Client: What chemical problem does this site pose?

Consultant: The target, a PqqD family protein from a Nitrososphaerota archaeon, mixes oily and aromatic side chains with charged ones across its helices, strands and loops. A binder has to cover the oily parts without leaving charges buried and unpaired. All structures and binding effects here are computational predictions, not experimental measurements.

Client: The target sequence is: MSVGADYQLSAASSKVALSSRHVKVREEKRGTVIFDTLNEKVYTINETGASILKLLLSGNTLDGTARILAQDYNSDEAAVRSDVIQFVDELAARSLVDKVPAT

The starting nanobody is: QVQLVESGGGLVQPGGRLRLSCAASGFAFFLSDMQWYRQSPGTERELVAAIRASGGSTDYGDSVKGRFTISRDNAKTTVYLEMNSLKPEDTATYYCSAEKFIRTYWGRGTQVTVSS

This is the structural model for those sequences.
């Protein structure tokens, strides 16, 4: 197997998991609320962010999520991918999710 | 770099109409709820119209309902405000804003003046 090919895809070919059992996600009518029960913090996420998170937590890679959303919203896939990556990085910076290898 | 650039403002007679545009760049537009706000000197910035990223549902300030229409074009990464039946009290600087996840971005505004 080519290690170089896997390395080149690692950032966008990753999956996502909640960082710990203390992070809870609750779907709402117009978005999602993330609770960090350990640090007692609450984050609200709009409907589009909720769709991204749902796709990721269902097991899609960042790349796959961006592709699905770009098709659904008739948007440029590269721009959507950049924003999905930024969204995940913002969640990770808050210790809400971790990037996980796809395989 | 996130940028929001408003255009389409100007001087218009009462009863007239204008179409404002807000061109967005530097982020995936479809992730963002988009809004128009306005502010007259000496007042607080007030919400004029909002359009959600998903489904495109809209909301309007009470003073503009039925006269203004917000819309978005995801392929052009642009949000619009169609303003009809303009009144002198609609005179203000109009600002585009984008709300993505937990961040809000603002444009620099475009002036709308409704005067005889």
């Amino acid at each position: 197997m080519s290690v170089g090919a896997d390395y080149q895809l690692s950032a966008a070919s990753s999956k996502v998991a909640l960082s710990s059992r203390h992070v809870k996600v609750r779907e709402e009518k117009r978005g999602t609320v993330i609770f960090d029960t350990l640090n007692e913090k609450v984050y609200t996420i709009n409907e589009t962010g909720a769709s991204i998170l749902k796709l990721l937590l269902s097991g899609n890679t960042l790349d796959g999520t961006a592709r699905i959303l770009a098709q659904d919203y008739n948007s440029d896939e590269a721009a959507v991918r950049s924003d999905v990556i930024q969204f995940v990085d913002e969640l990770a910076a808050r210790s809400l999710v971790d990037k996980v290898p796809a395989t | 770099q996130v940028q929001l650039v408003e255009s389409g403002g100007g001087l218009v007679q009462p009863g007239g109409r204008l179409r404002l545009s807000c061109a967005a760049s530097g982020f995936a537009f479809f992730l963002s709820d988009m809004q128009w706000y306005r502010q007259s000197p000496g007042t607080e910035r007030e919400l004029v119209a909002a359009i959600r990223a998903s489904g495109g549902s809209t909301d309007y300030g009470d003073s503009v309902k039925g006269r203004f229409t917000i819309s978005r074009d995801n392929a052009k990464t642009t949000v619009y405000l169609e303003m009809n039946s303009l009144k002198p009290e609609d005179t203000a600087t109009y600002y585009c804003s984008a709300e993505k996840f937990i961040r809000t971005y603002w444009g620099r505004g475009t002036q709308v003046t409704v005067s005889s």

How do they meet?

Consultant: Residues are numbered sequentially along each chain, not by an antibody scheme. The binder's CDR1 loop lies against target T48, I52, Y73, V80 and D83, while CDR2 meets target R30. In CDR3, binder F101 touches target F87, and binder K100 and R103 form salt bridges with target D83 and E90.

Client: What does the binder swap Y105A do?

Consultant: It ranks about the same, so the parent sequence, meaning the best design so far, stands. This CDR3 tyrosine only grazes target Q86, and alanine has no lasting contact, so the ring seems to contribute little. Binder R52 gains a salt bridge to target E47 without evident benefit.

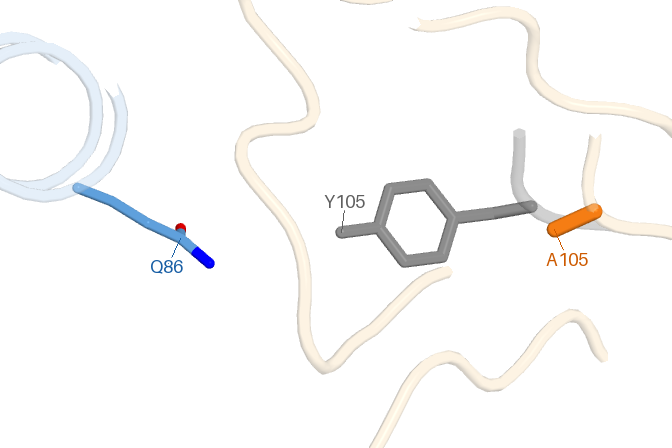
Binder Y105A is shown near target Q86, with the old side chain gray, the new one orange and target residues blue. The close-ups each come from a single predicted structure, whose polar contacts are dashed; the description keeps to bonds found in a majority of the models.

Client: And G55D, in CDR2?

Consultant: It is predicted to strengthen binding greatly and enters the parent sequence. Glycine has no stable contact, whereas aspartate forms a salt bridge with target R30. Binder F101 also gains target T48, and binder I102 gains Y43 and F87, though binder L31 leaves D83. The benefit may come from this wider resettling rather than the charge pair itself.

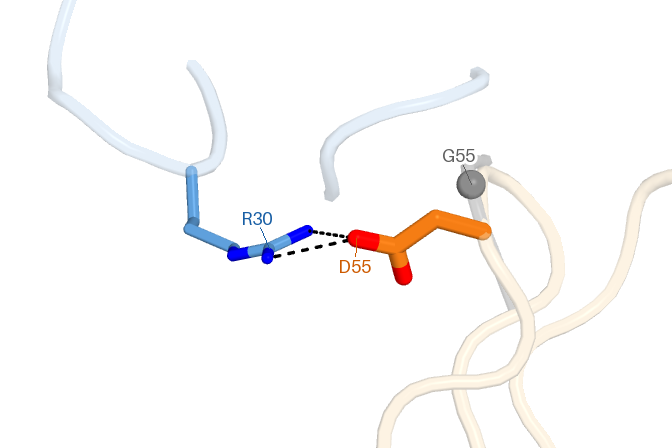
Binder G55D is shown with target R30.

Client: What about E99F, in CDR3?

Consultant: This is expected to be a stronger binder, and the swap is kept. Glutamate touches only target N46. Phenylalanine retains the backbone hydrogen bond there and lies across T44, I45 and N46, while binder L31 adds its own backbone bond to N46. A nonpolar ring probably covers this strand better than a charge that prefers water.

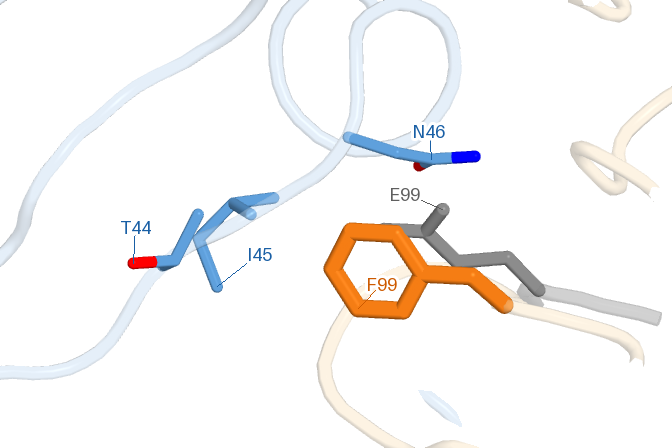
Binder E99F is shown with target T44, I45 and N46.

Client: How does S54A fare?

Consultant: It is level by the score and is not adopted. This CDR2 serine hydrogen-bonds to target E47, while alanine merely rests against it. That exposed-looking polar bond appears dispensable.

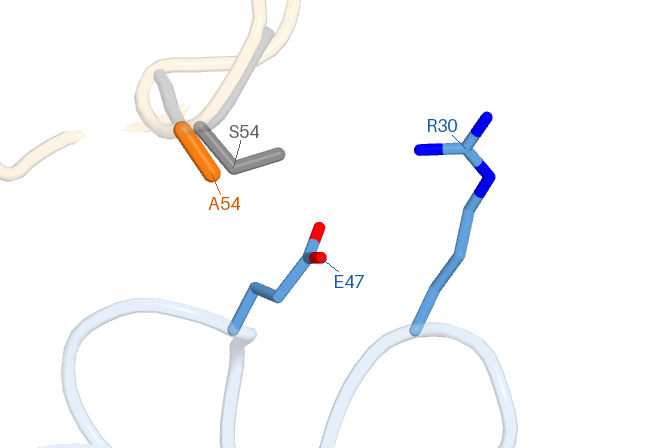
Binder S54A is shown with target R30 and E47.

Client: And F101S, in CDR3?

Consultant: It is predicted to bind far worse, so phenylalanine stays. The ring nestles among target T48, G49, I52, D83 and F87. Serine keeps the bond between its backbone and that of target N46, but of those other partners reaches only F87. Binder I102 and R103 lose packing too. The small polar side chain likely leaves a largely hydrophobic pocket unfilled.

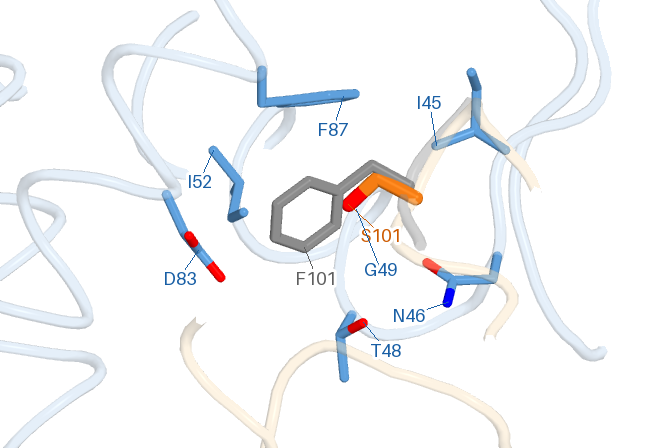
Binder F101S is shown with target N46, T48, G49, I52, D83 and F87.

Client: What happens with S32L, in CDR1?

Consultant: It ranks lower and is dropped. Serine brushes target N46, leucine finds no consistent partner, and binder L31 regains target D83. These contacts do not explain the loss, though extra bulk might disturb the loop.

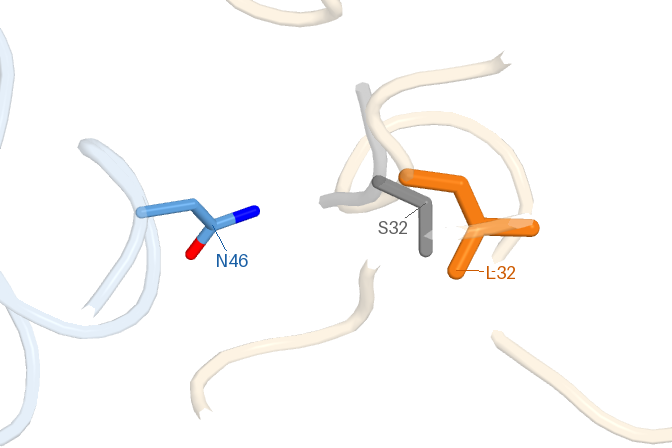
Binder S32L is shown near target N46.

Client: What about F99T together with F101I?

Consultant: The pair is far inferior by the score and is discarded. The parent sequence's rings cover the target's T44 to N46 stretch and the pocket beside F87; without them, no reliable binding arrangement emerges. Smaller, branched side chains may fill these surfaces poorly, but neither swap can be blamed individually.

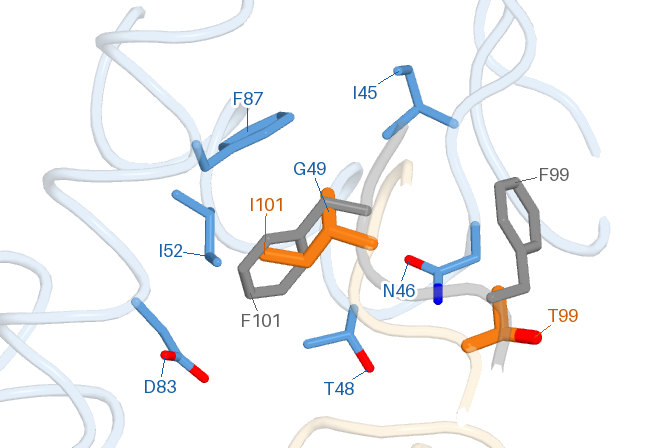
Binder F99T and F101I are shown with target residues including I45, N46, I52 and F87.

Client: And S54R with F101Y?

Consultant: Together they are predicted to weaken binding greatly, and neither is kept. Arginine touches target E47 but lacks serine's hydrogen bond. Tyrosine preserves the pocket packing and adds a hydrogen bond to target D83, while binder F99 loses T44 and binder L31 loses its bond to N46. Burying the hydroxyl may be costly, or the arginine may be responsible.

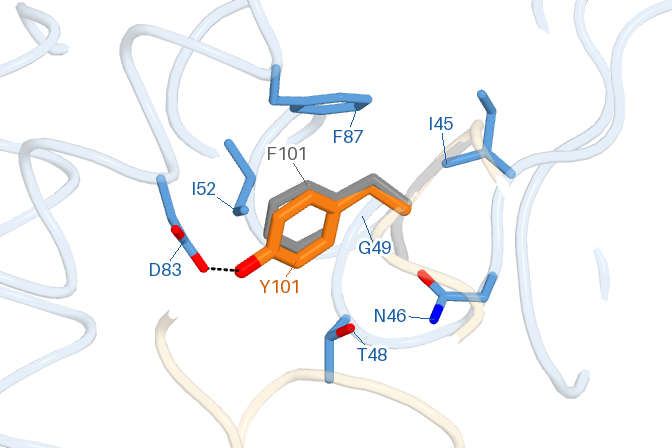
Binder F101Y is shown with target N46, T48, G49, I52, D83 and F87.

Client: What if D55G restores the glycine?

Consultant: Predicted binding is essentially unchanged, and the parent sequence keeps aspartate. The salt bridge to target R30 goes, as does binder S54's packing against E47, but so does aspartate's unfavorable closeness to acidic E47. These effects may cancel. With F99 present the bridge seems unnecessary, which cautions against crediting it with the earlier gain.

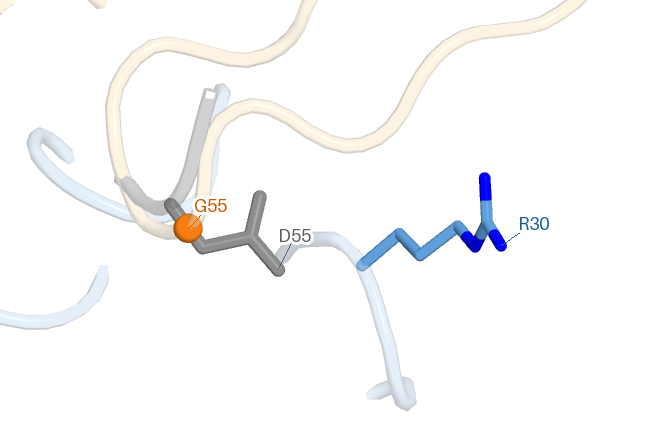
Binder D55G is shown with target R30.

Client: How does F99Y compare?

Consultant: It is expected to be a weaker binder, so F99 remains. Tyrosine adds hydrogen bonds to target T44 and N46 but gives up packing against T44 and I45, and binder L31 loses its backbone bond to N46. Nonpolar coverage appears to be worth more here than extra polar bonds.

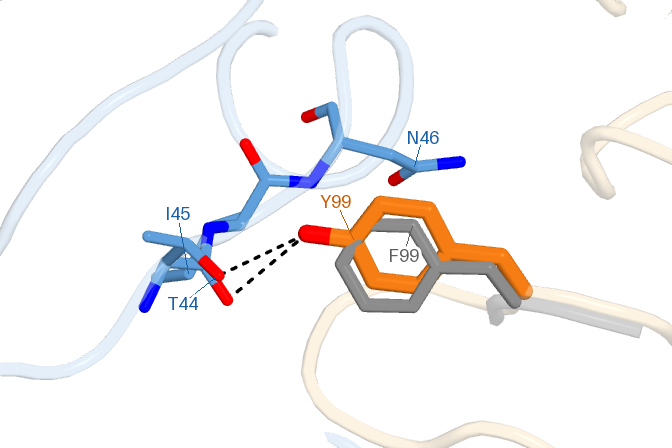
Binder F99Y is shown with target T44, I45 and N46.

Client: And L31S, in CDR1?

Consultant: This step is inferior by the score and is set aside. Serine keeps the backbone bonds to target N46 and T48 and adds a hydrogen bond to D83, but loses leucine's contact with Y73. Binder F30 also leaves target Y73 and S75, and binder A28 loses its bond to D83. Hydrophobic bulk here probably helps seat the whole loop.

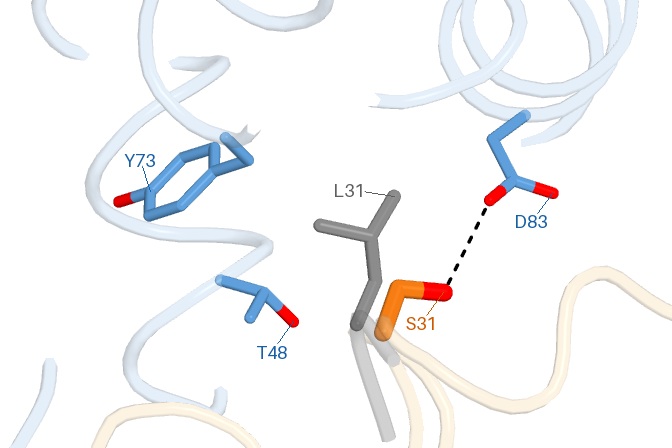
Binder L31S is shown with target T48, Y73 and D83.

Client: What about A28L with L31F?

Consultant: The pair is predicted to bind better, and both join the parent sequence. At position 28, alanine's backbone bond to target D83 gives way to leucine lying along A79, V80 and D83. F31 keeps leucine's contacts and adds D83. Binder F30 loses target V80, and binder K100 loses its bond to Q86. Fuller coverage of the helix plausibly outweighs those losses, though the credit cannot be divided between the swaps.

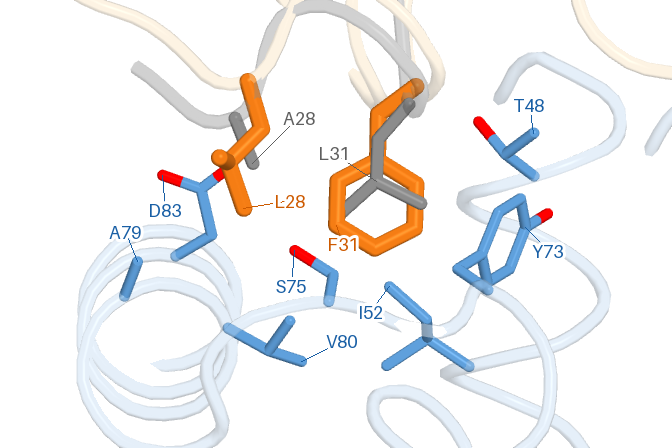
Binder A28L and L31F are shown with target T48, Y73, A79, V80 and D83.

Client: What does S32R do?

Consultant: It ranks far lower and is not retained. Where serine skims target N46, arginine forms a salt bridge with D83, and binder K100 loses its own bridge there, bonding to Q86 instead. Binder F31 loses its bond to target N46, and binder F99 leaves I45. As with leucine, a larger side chain seems disruptive, and this one apparently competes for an acid that already has a partner.

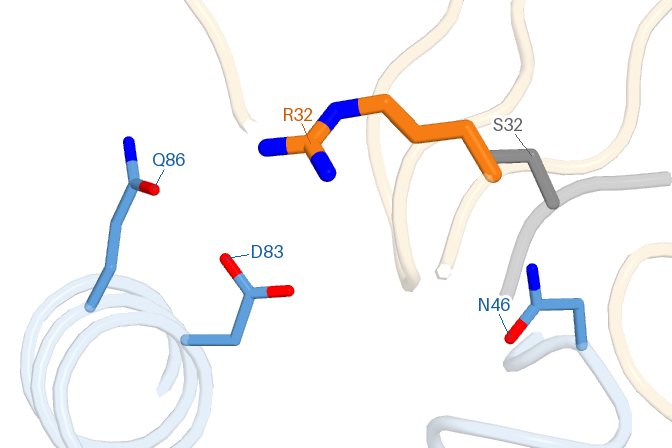
Binder S32R is shown with target N46, D83 and Q86.

Client: And S57R, in CDR2?

Consultant: It ranks about equally, leaving the parent sequence unchanged. Serine's hydrogen bond to target R30 disappears, arginine finds no lasting partner, and binder D55 loses its bridge. Meanwhile binder R52 leaves the like-charged target R30 and pairs with E47, which may compensate.

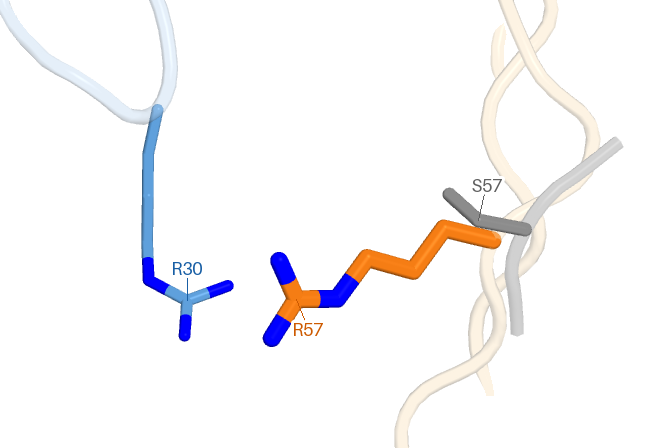
Binder S57R is shown with target R30.

Client: What about D55N?

Consultant: It makes no clear difference to predicted binding, so aspartate stays. Neutral asparagine loses the bridge to target R30, and binder R52 again pairs with target E47. This edge of the interface seems to accept alternative charge pairings.

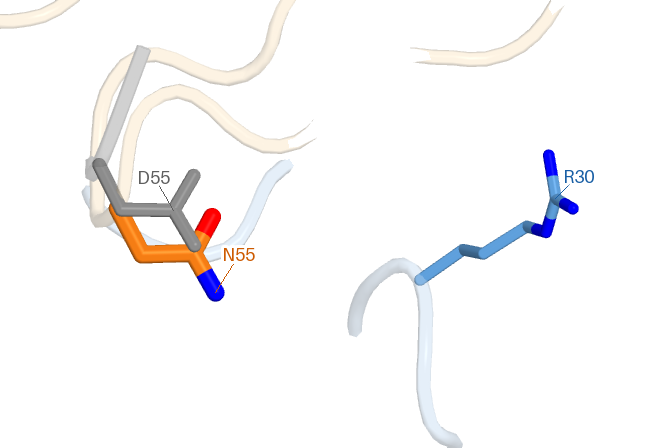
Binder D55N is shown with target R30.

Client: How do F31M and F101R fare together?

Consultant: They are expected to make a much weaker binder, and both are dropped. Methionine retains most of F31's contacts but loses target D83. Arginine forms a salt bridge with D83 yet gives up T48 and I52. A charge probably suits this pocket poorly, although the paired swaps leave the cause uncertain.

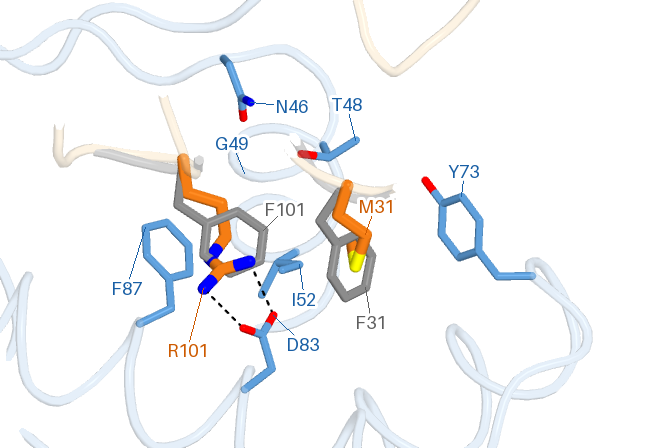
Binder F31M and F101R are shown with target T48, I52, Y73, D83 and F87.

Client: And D33P with S57A?

Consultant: This step is predicted to weaken binding sharply and is not kept. In the parent sequence, D33 in CDR1 lightly touches target N46, and S57 hydrogen-bonds to target R30. The variant yields no trustworthy placement on the target. Since S57R loses that bond without penalty, proline's backbone constraint is the likelier cause, but it is not tested alone.

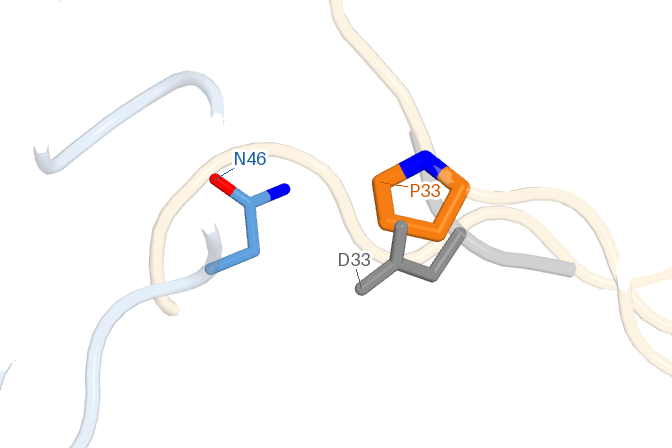
Binder D33P is shown near target N46.

Client: Which design is best overall?

Consultant: The one carrying A28L, L31F, G55D and E99F. It ranks far higher than the start, with a confidently modelled interface.

Its sequence is: QVQLVESGGGLVQPGGRLRLSCAASGFLFFFSDMQWYRQSPGTERELVAAIRASDGSTDYGDSVKGRFTISRDNAKTTVYLEMNSLKPEDTATYYCSAFKFIRTYWGRGTQVTVSS

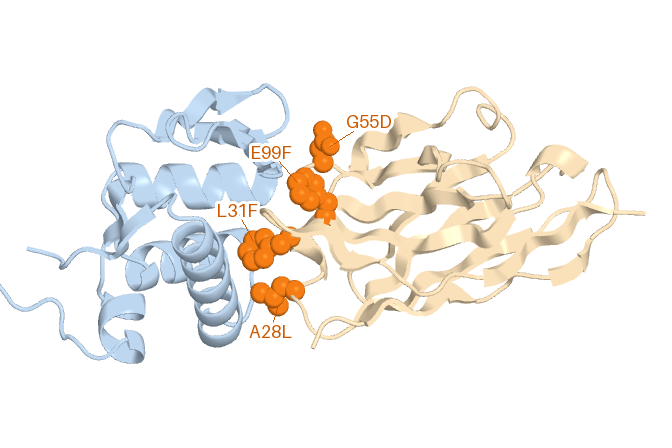
The whole final complex is shown with the target pale blue, the binder pale orange and side chains that differ from the start as orange spheres.

Client: So what does this target want from a binder?

Consultant: The predictions favor nonpolar coverage, supported by backbone hydrogen bonds to target N46 and T48. They favor phenylalanine at binder 101, in the pocket lined by target T48, G49, I52 and F87, and at binder 99, over target T44 to N46. In CDR1 they prefer bulky hydrophobic side chains, with L28 and F31 together covering target Y73, A79, V80 and D83.

Binder I102 against target Y43 and F87, and the bridges from binder K100 and R103 to target D83 and E90, complete the modelled interface, though none of the three is varied. Binder positions 54, 55, 57 and 105 each tolerate a swap, and the benefit of D55 appears to depend on context.

The predictions argue against serine at binder 31 or 101, tyrosine at 99, bulk at 32 and, less certainly, proline at 33. Above all, they disfavor giving up hydrophobic packing to gain a hydrogen bond or salt bridge.